Target, an HTH luxR-type domain-containing protein from a Cytophagales bacterium (possibly just one domain of it): MAYFRGKKEAGAALSNLSERELEIIKEIAVGGSSVDIAERLHLSAHTVRTHRRNILHKLGIKNTAELIHTAMENGWI

Starting antibody Fv: VH: EVQLVESGGGLIQPGGSLRLSCAASGLTVSIYAMSWVRQAPGKGLEWVSVIRYDGKTRYADSVKGRFTISRDNSKNTLYLQMNSLRAEDTAVYYCARINGPNESWGQGTLVTVSS VL: DIQMTQSPSSLSASVGDRVTITCQASQDIDDLLNWYQQKPGKAPKLLIYDADSLQTGVPSRFSGSGSGTDFTFTISSLQPEDIATYYCQQNDSSSRTFGQGTRLEIK

Predicted structure:
Amino acid sequence: MAYFRGKKEAGAALSNLSERELEIIKEIAVGGSSVDIAERLHLSAHTVRTHRRNILHKLGIKNTAELIHTAMENGWI
Amino acid sequence: EVQLVESGGGLIQPGGSLRLSCAASGLTVSIYAMSWVRQAPGKGLEWVSVIRYDGKTRYADSVKGRFTISRDNSKNTLYLQMNSLRAEDTAVYYCARINGPNESWGQGTLVTVSS
Amino acid sequence: DIQMTQSPSSLSASVGDRVTITCQASQDIDDLLNWYQQKPGKAPKLLIYDADSLQTGVPSRFSGSGSGTDFTFTISSLQPEDIATYYCQQNDSSSRTFGQGTRLEIK
Repeated sequence: MAYFRGKKEAGAALSNLSERELEIIKEIAVGGSSVDIAERLHLSAHTVRTHRRNILHKLGIKNTAELIHTAMENGWI
Repeated sequence: EVQLVESGGGLIQPGGSLRLSCAASGLTVSIYAMSWVRQAPGKGLEWVSVIRYDGKTRYADSVKGRFTISRDNSKNTLYLQMNSLRAEDTAVYYCARINGPNESWGQGTLVTVSS
Repeated sequence: DIQMTQSPSSLSASVGDRVTITCQASQDIDDLLNWYQQKPGKAPKLLIYDADSLQTGVPSRFSGSGSGTDFTFTISSLQPEDIATYYCQQNDSSSRTFGQGTRLEIK
């Protein structure tokens, strides 16, 4: 895994996201609910919500607005 | 800059059918979860249906089997086909993208089901 | 479907009063709860998302709190223009159910 120096914090955090975390971010950004994501990924809704909180913490953001903004900046939606 | 414009409402007799349209600009309906929400005169908001980007749909129990949500991506338009209409379906129907801070609502179209 | 029980159904208060409305979800929805204001003849307007995040352009007298199943919406000092019906709405499932609404009136 490559680590980043001199890049802005968002770029480094994005390279550390798992494939599952990226999938959840994309789903939330387009209006996916915890229940719907759980059904798609064969998880519980509780587990999806836990992933959502961990993603927010990992990226250093606090709410859905910032998450959608991040997804838009990276072209995921 | 996002606009959602509903149309197709009107007066219809019980048992009749109507198709509502929601023309969108400033957003692409195919990439978002898009919903219909209704409000009977003097009553609260009632979620009716949603279509996801992957084409999966959900319906409130009160409309299941009678209403069908769909979209035409080439026209960037959301639809609600309403069959077997009942008096209790009388409401203003809103089209909406319910997505946290990135939320958009139309101004609604009135459906009146009356003899 | 996740059921949302809102209380009270109506409320009368004076300008300057602190107003509190509660909402209870039938299951844990974490902080995935929105609050809306609706004035007669208009579409609902989002005030608060994710239980406590204020939508852009919404006055700071509006606030929300809670997580899990119990949520609170507060107007710290009621203004005449706050006459409206207020709704909670869960955003945890795609069947985005609403509370029954609270009609707020000025004495």

The site was mostly helical, covering target E27 to V30, S34 to D36, E39, R40, A45, R49, R52, R53, T64, A65 and I68, with G31 to S33 and N63 in loops. Numbering runs sequentially along each chain. All structures and binding effects here were modelled, and none was tested at the bench. Each round was compared with the reference, meaning the best design up to that point.

Round 1 tried light-chain L32Y, at a CDR-L1 leucine that lay against target R49 and R52. The mutant was predicted to engage the target less tightly than the reference and was dropped. It could not be reliably placed on the target. Perhaps the ring was too bulky for the space beside those arginines.

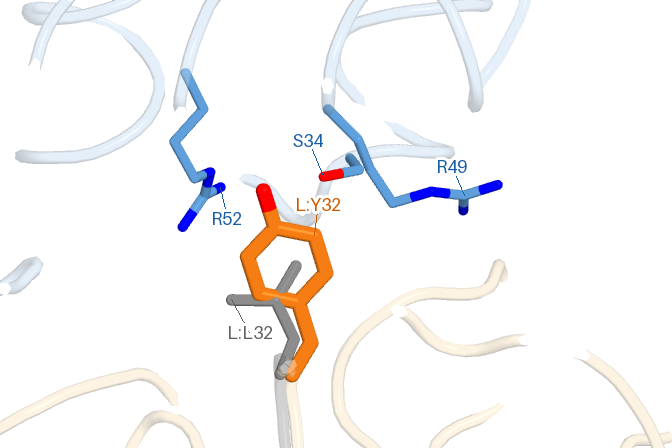
Light-chain L32Y near target S34, R49 and R52, with the old side chain gray, the new one orange and the target's residues blue. The close-ups each come from a single predicted structure, whose polar contacts are dashed; a bond that most other predictions lack is treated as absent in the text.

Round 2 made light-chain S53G in CDR-L2, where the serine only grazed target N63. This binder was expected to bind less avidly and was set aside. Its pose was uncertain, and so slight a contact hardly explained the result, though glycine may have loosened the loop.

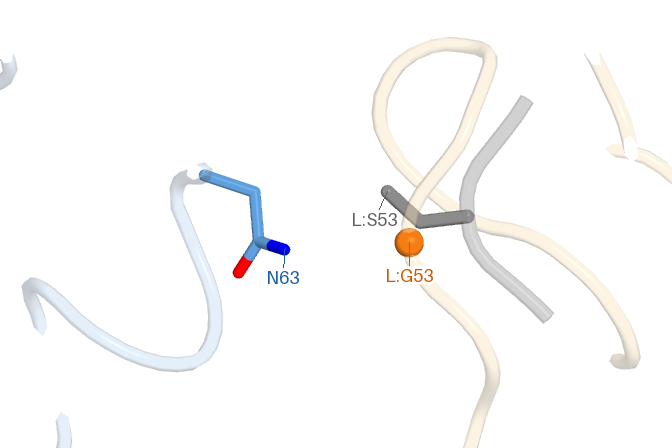
Light-chain S53G beside target N63.

Round 3 combined heavy-chain Y32R with light-chain Y49G and S94D. Y32, in CDR-H1, rested on target V30, while framework Y49 hydrogen-bonded to target N63 and covered it and A65. S94, in CDR-L3, bonded to target S33 and D36. Predicted affinity was neither raised nor lowered appreciably, so the reference stayed. The arginine skimmed the area around target V30, and the glycine lost contact. The aspartate added bonds to target S33 but sat near the like-charged D36. Gains and losses may have cancelled.

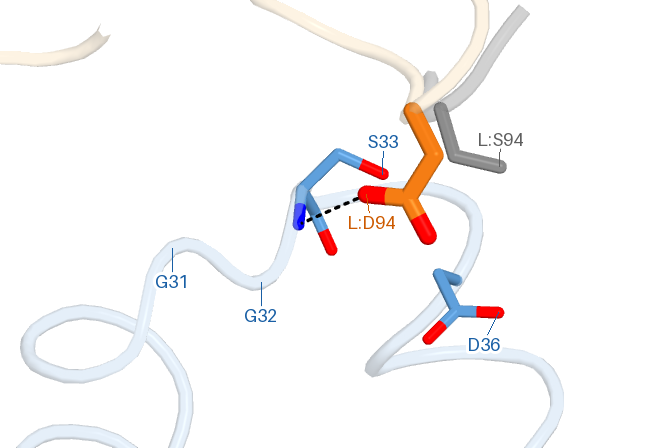
Light-chain S94D with target G31, G32, S33 and D36.

Round 4 lengthened a CDR-L3 acid with light-chain D92E. The aspartate made backbone hydrogen bonds with target S34 and V35, another bond to S34 and a salt bridge to R49. The variant's modelled hold was stronger, and it became the reference. Glutamate kept all of that and also nestled against target V35 and R49, although heavy-chain R52 lost its salt bridge to target D36. The extra methylene probably improved the fit while preserving the charge pair.

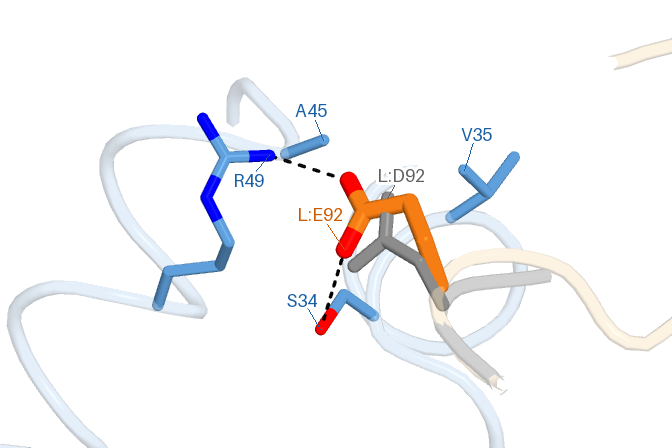
Light-chain D92E with target S34, V35, A45 and R49.

Round 5 paired heavy-chain R52A with light-chain D28P. The CDR-H2 arginine lay against target D36, close to the like-charged R40, and the CDR-L1 aspartate formed a salt bridge with target R49. Predicted binding appeared greatly diminished, and the pair was discarded. No dependable pose emerged. Losing either charged side chain, or constraining the loop with proline, could have been responsible.

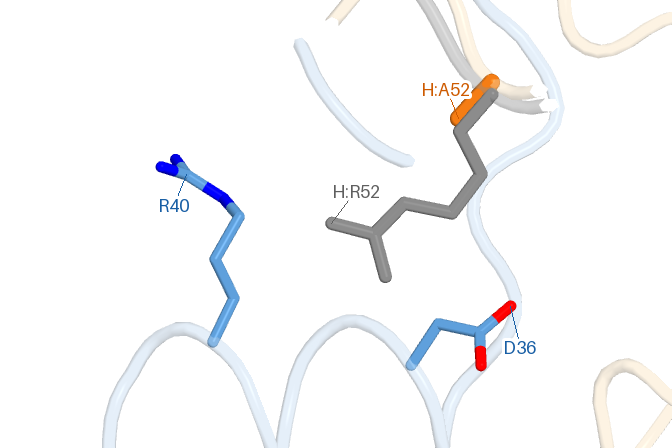
Heavy-chain R52A near target D36 and R40, with the variant laid onto the earlier design's pose.

Round 6 tested heavy-chain Y53H in CDR-H2, where tyrosine hydrogen-bonded to target E27 and leaned on E27 and V30. For predicted binding, the mutation was beneficial, and it was kept. Histidine retained the hydrogen bond and the V30 contact. Next door, heavy-chain R52 now formed salt bridges with target D36 and E39 and was no longer close to R40. The smaller ring may have let that arginine settle among the acids.

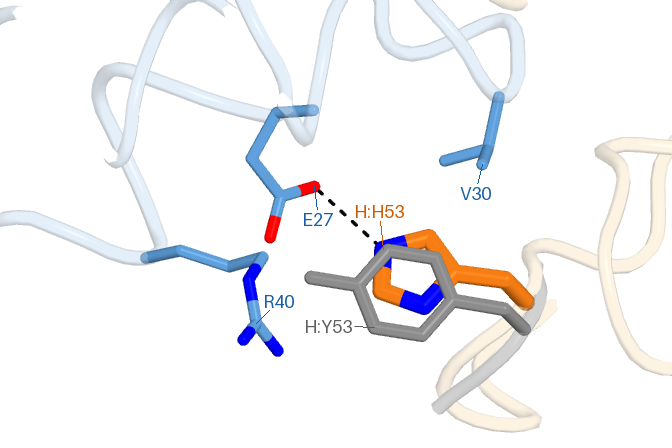
Heavy-chain Y53H with target E27, V30 and R40.

Round 7 brought together heavy-chain I31F and light-chain D28V and S53T. I31, in CDR-H1, touched target V30, D28 paired with target R49, and S53 by now hydrogen-bonded to target N63. This binder was predicted to engage the target far less tightly and was rejected. Phenylalanine and valine only brushed their partners, and threonine touched target N63 without bonding. Light-chain D30 picked up a salt bridge to target R49, but the several weakened contacts probably outweighed it.

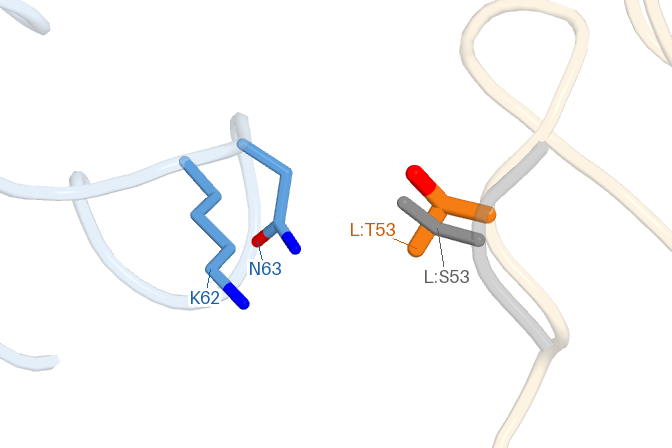
Light-chain S53T near target K62 and N63.

Round 8 tried heavy-chain Y32D with light-chain D28S, replacing the ring on target V30 and the acid paired with target R49. The variant was expected to bind much less avidly and was not kept. The model gave no trustworthy placement. An acid would be a poor partner for valine, and serine cannot form a salt bridge, so either could have contributed.

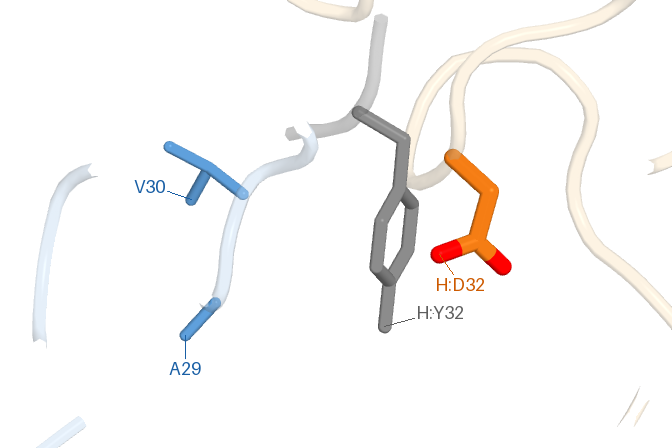
Heavy-chain Y32D beside target A29 and V30.

Round 9 removed a hydroxyl with light-chain Y49F. At this stage the tyrosine lay across target N63 and A65 without a hydrogen bond. Computed affinity was raised, and the mutation was carried forward. Phenylalanine made the same contacts, which left the gain unexplained. One possibility is that an unpaired hydroxyl had been costly to bury.

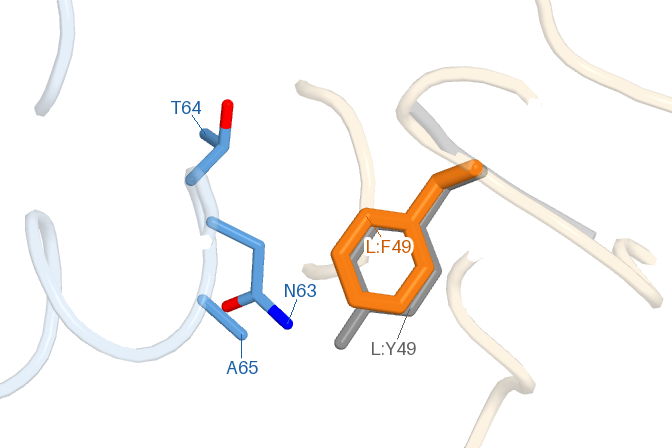
Light-chain Y49F with target N63, T64 and A65.

Round 10 made heavy-chain G100A, at a CDR-H3 glycine with no consistent target contact. The modelled hold was essentially unchanged, and the reference stood. Alanine just reached target T64, while neighbouring heavy-chain P101 lost touch with target T64 and I68. The methyl seemed to redistribute contact with little net effect.

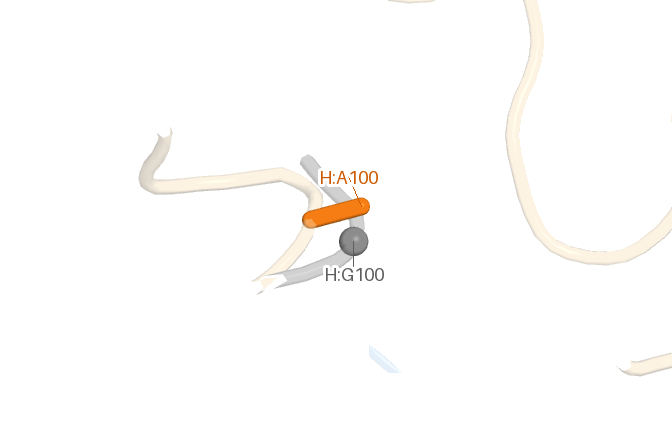
Heavy-chain G100A, with no target residue close enough to be drawn.

Round 11 tested light-chain R96Q in CDR-L3, where arginine hydrogen-bonded to the backbone of target G31. Binding appeared diminished in the prediction, so the arginine stayed. Glutamine made no lasting contact, presumably because it was too short to reach that backbone.

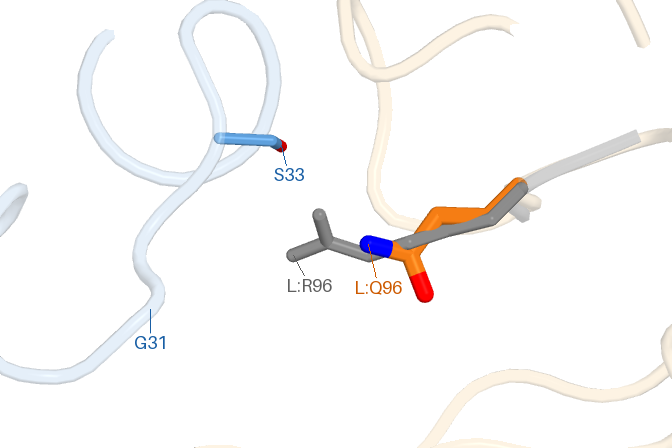
Light-chain R96Q near target G31 and S33.

Round 12 combined heavy-chain G100A and P101N. The glycine had no regular partner, while the proline sat against target T64, A65 and I68. The pair was about neutral for predicted binding and was not adopted. Asparagine touched only target A65, but alanine now rested on T64, possibly covering part of the proline's job.

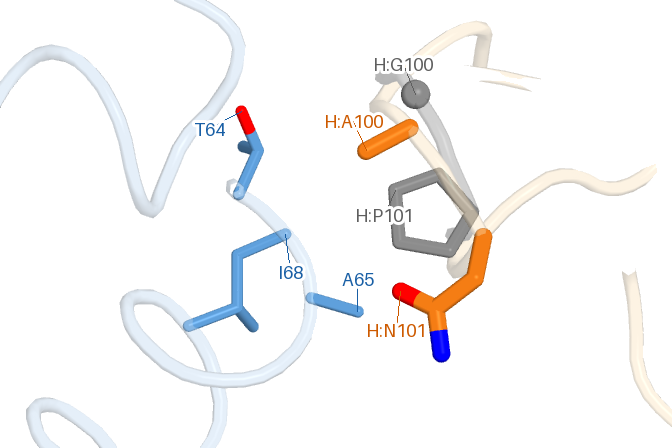
Heavy-chain P101N and G100A with target T64, A65 and I68.

Round 13 tried heavy-chain N99V in CDR-H3. The asparagine lay on target G31 and hydrogen-bonded to the backbone of A29 and G31. The mutant was predicted to engage about as tightly as the reference, which remained in place. Valine traded those bonds for nonpolar contact with target V30 and G31, and heavy-chain P101 slipped off target I68. The bonds were apparently dispensable.

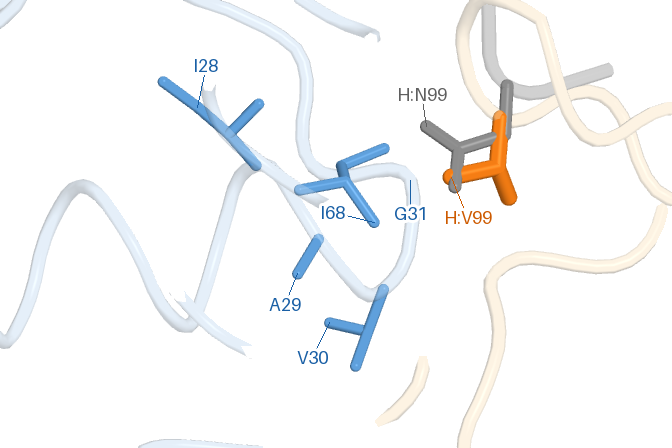
Heavy-chain N99V with target I28, A29, V30, G31 and I68.

Round 14 paired heavy-chain R58K and N99G. The CDR-H2 arginine formed a salt bridge with target D36, and the asparagine still bonded to the backbone of target A29 and G31. This binder was expected to bind more avidly, and both mutations were kept. Lysine paired with target E39 instead, and glycine made no sustained contact. Light-chain D28 also lost its bridge to target R49, and light-chain E92 its contact with the side of target V35. With so much lost, the contacts did not explain the gain, and neither mutation could be credited alone.

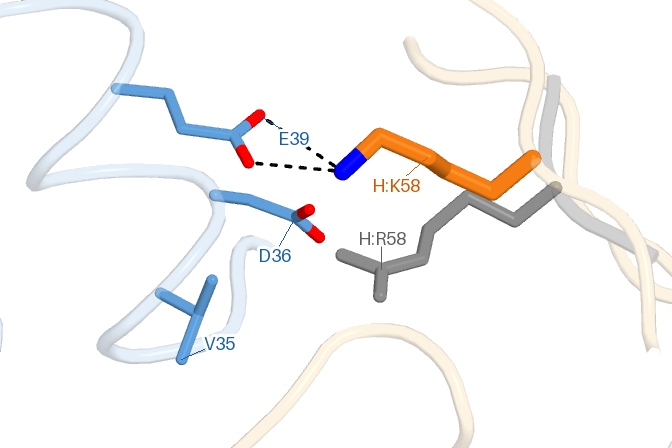
Heavy-chain R58K with target V35, D36 and E39.

Round 15 made heavy-chain P101N by itself, with the proline now resting on target T64 and A65. Predicted affinity was sharply lowered, and proline was retained. Asparagine again touched only target A65, and light-chain D28 regained its bridge to target R49. Unlike in round 12, no alanine at heavy-chain 100 covered target T64. With glycines at both 99 and 100, the loop may also have depended more on proline's rigidity.

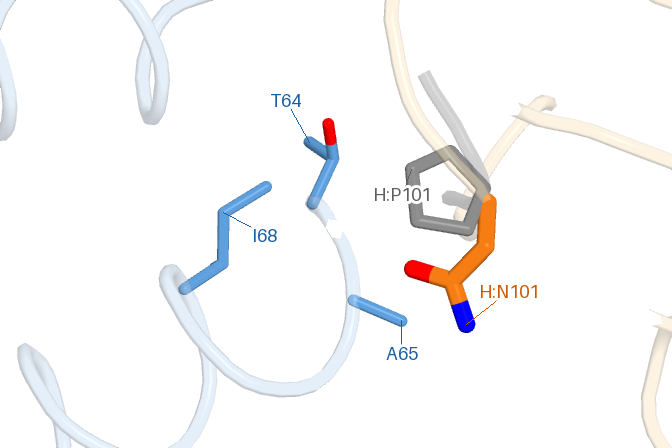
Heavy-chain P101N with target T64, A65 and I68.

Round 16 tested heavy-chain K58Y, replacing the lysine paired with target E39. The variant's computed hold was weaker, so it was dropped. Tyrosine offered target E39 a hydrogen bond in place of the salt bridge, and contacts shifted around target R40, S33 and V35. A positive charge probably suited this acidic patch better.

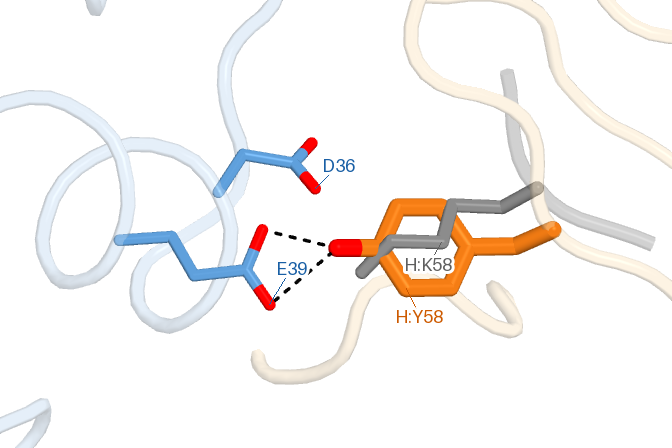
Heavy-chain K58Y beside target D36 and E39.

Round 17 tried light-chain E92L. The glutamate bonded through its backbone to target S34 and V35, made a further bond to S34, and lay along R49 in a salt bridge. Modelled binding appeared severely diminished, and glutamate stayed. Leucine preserved the backbone bonds and still touched target R49, but lost the salt bridge and the extra S34 bond. Contacts with target N63 and T64 suffered too. Together with round 4, this suggested that the carboxylate mattered as well as the reach.

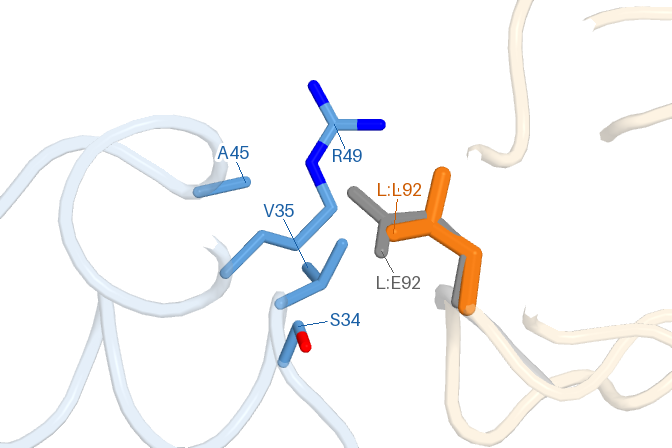
Light-chain E92L with target S34, V35, A45 and R49.

Round 18 combined heavy-chain I98F and G99V with light-chain N91Q. Neither CDR-H3 residue held a steady contact, and the CDR-L3 asparagine only skimmed target S33. The set was beneficial for predicted binding and became the reference. Valine settled against target A29 and G31, phenylalanine grazed G31, and glutamine lightly reached S33 and S34. Fuller coverage of this loop was a plausible reason, but valine at heavy-chain 99 had been neutral against asparagine earlier, and none of the three was isolated here.

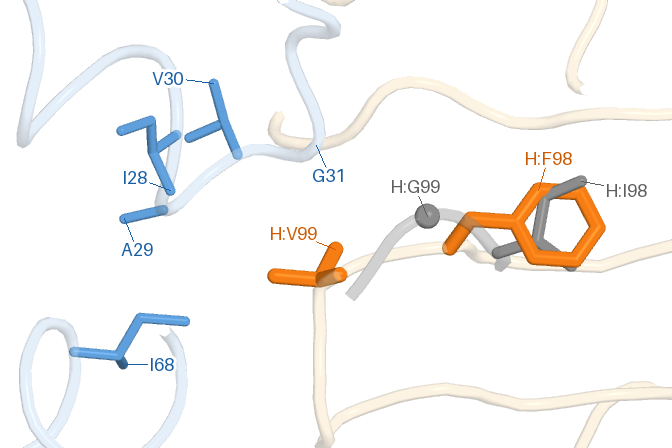
Heavy-chain G99V and I98F with target I28, A29, V30, G31 and I68, with the old binder laid onto the new pose.

That variant was the best overall, with a confidently modelled interface and far better predicted binding than the start. It carried heavy-chain Y53H, R58K, I98F and N99V (by way of glycine), plus light-chain Y49F, N91Q and D92E.

Final design: VH: EVQLVESGGGLIQPGGSLRLSCAASGLTVSIYAMSWVRQAPGKGLEWVSVIRHDGKTKYADSVKGRFTISRDNSKNTLYLQMNSLRAEDTAVYYCARFVGPNESWGQGTLVTVSS VL: DIQMTQSPSSLSASVGDRVTITCQASQDIDDLLNWYQQKPGKAPKLLIFDADSLQTGVPSRFSGSGSGTDFTFTISSLQPEDIATYYCQQQESSSRTFGQGTRLEIK

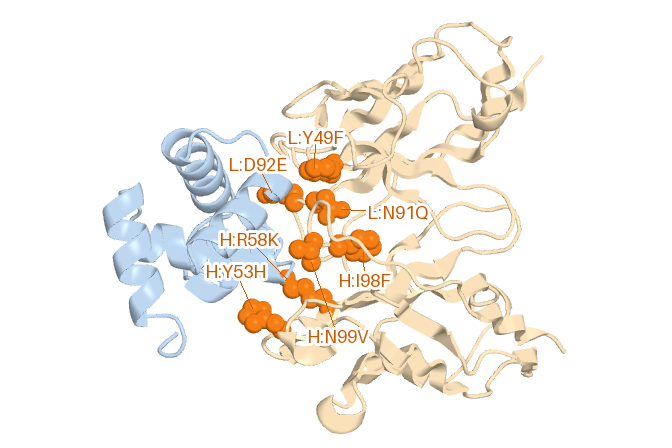
The whole final complex, with the target pale blue, the binder pale orange and side chains that differ from the start shown as orange spheres.

Overall, the predictions favored matching charge on two patches. Target R49, R52 and R53 were met by light-chain acids at 30, 31, 50 and 92, with glutamate the best residue tried at 92. Target D36 and E39 were met by heavy-chain R52 and K58, while heavy-chain D54 paired with target R40. Around target A29 to G31, the favored design used heavy-chain Y32, a compact H53 and nonpolar V99, with light-chain R96 reaching the target backbone. At target N63 to A65, it used light-chain F49 and S53 and heavy-chain P101.

The predictions argued against removing the charge at light-chain 92 or 96 or heavy-chain 58, putting tyrosine at light-chain 32 or glycine at light-chain 53, and swapping heavy-chain P101 for asparagine beside a glycine-rich stretch. They also favored leaving light-chain D28 alone, though less certainly. Every variant that replaced it fared much worse, but each carried other mutations, and its salt bridge was absent from the final model.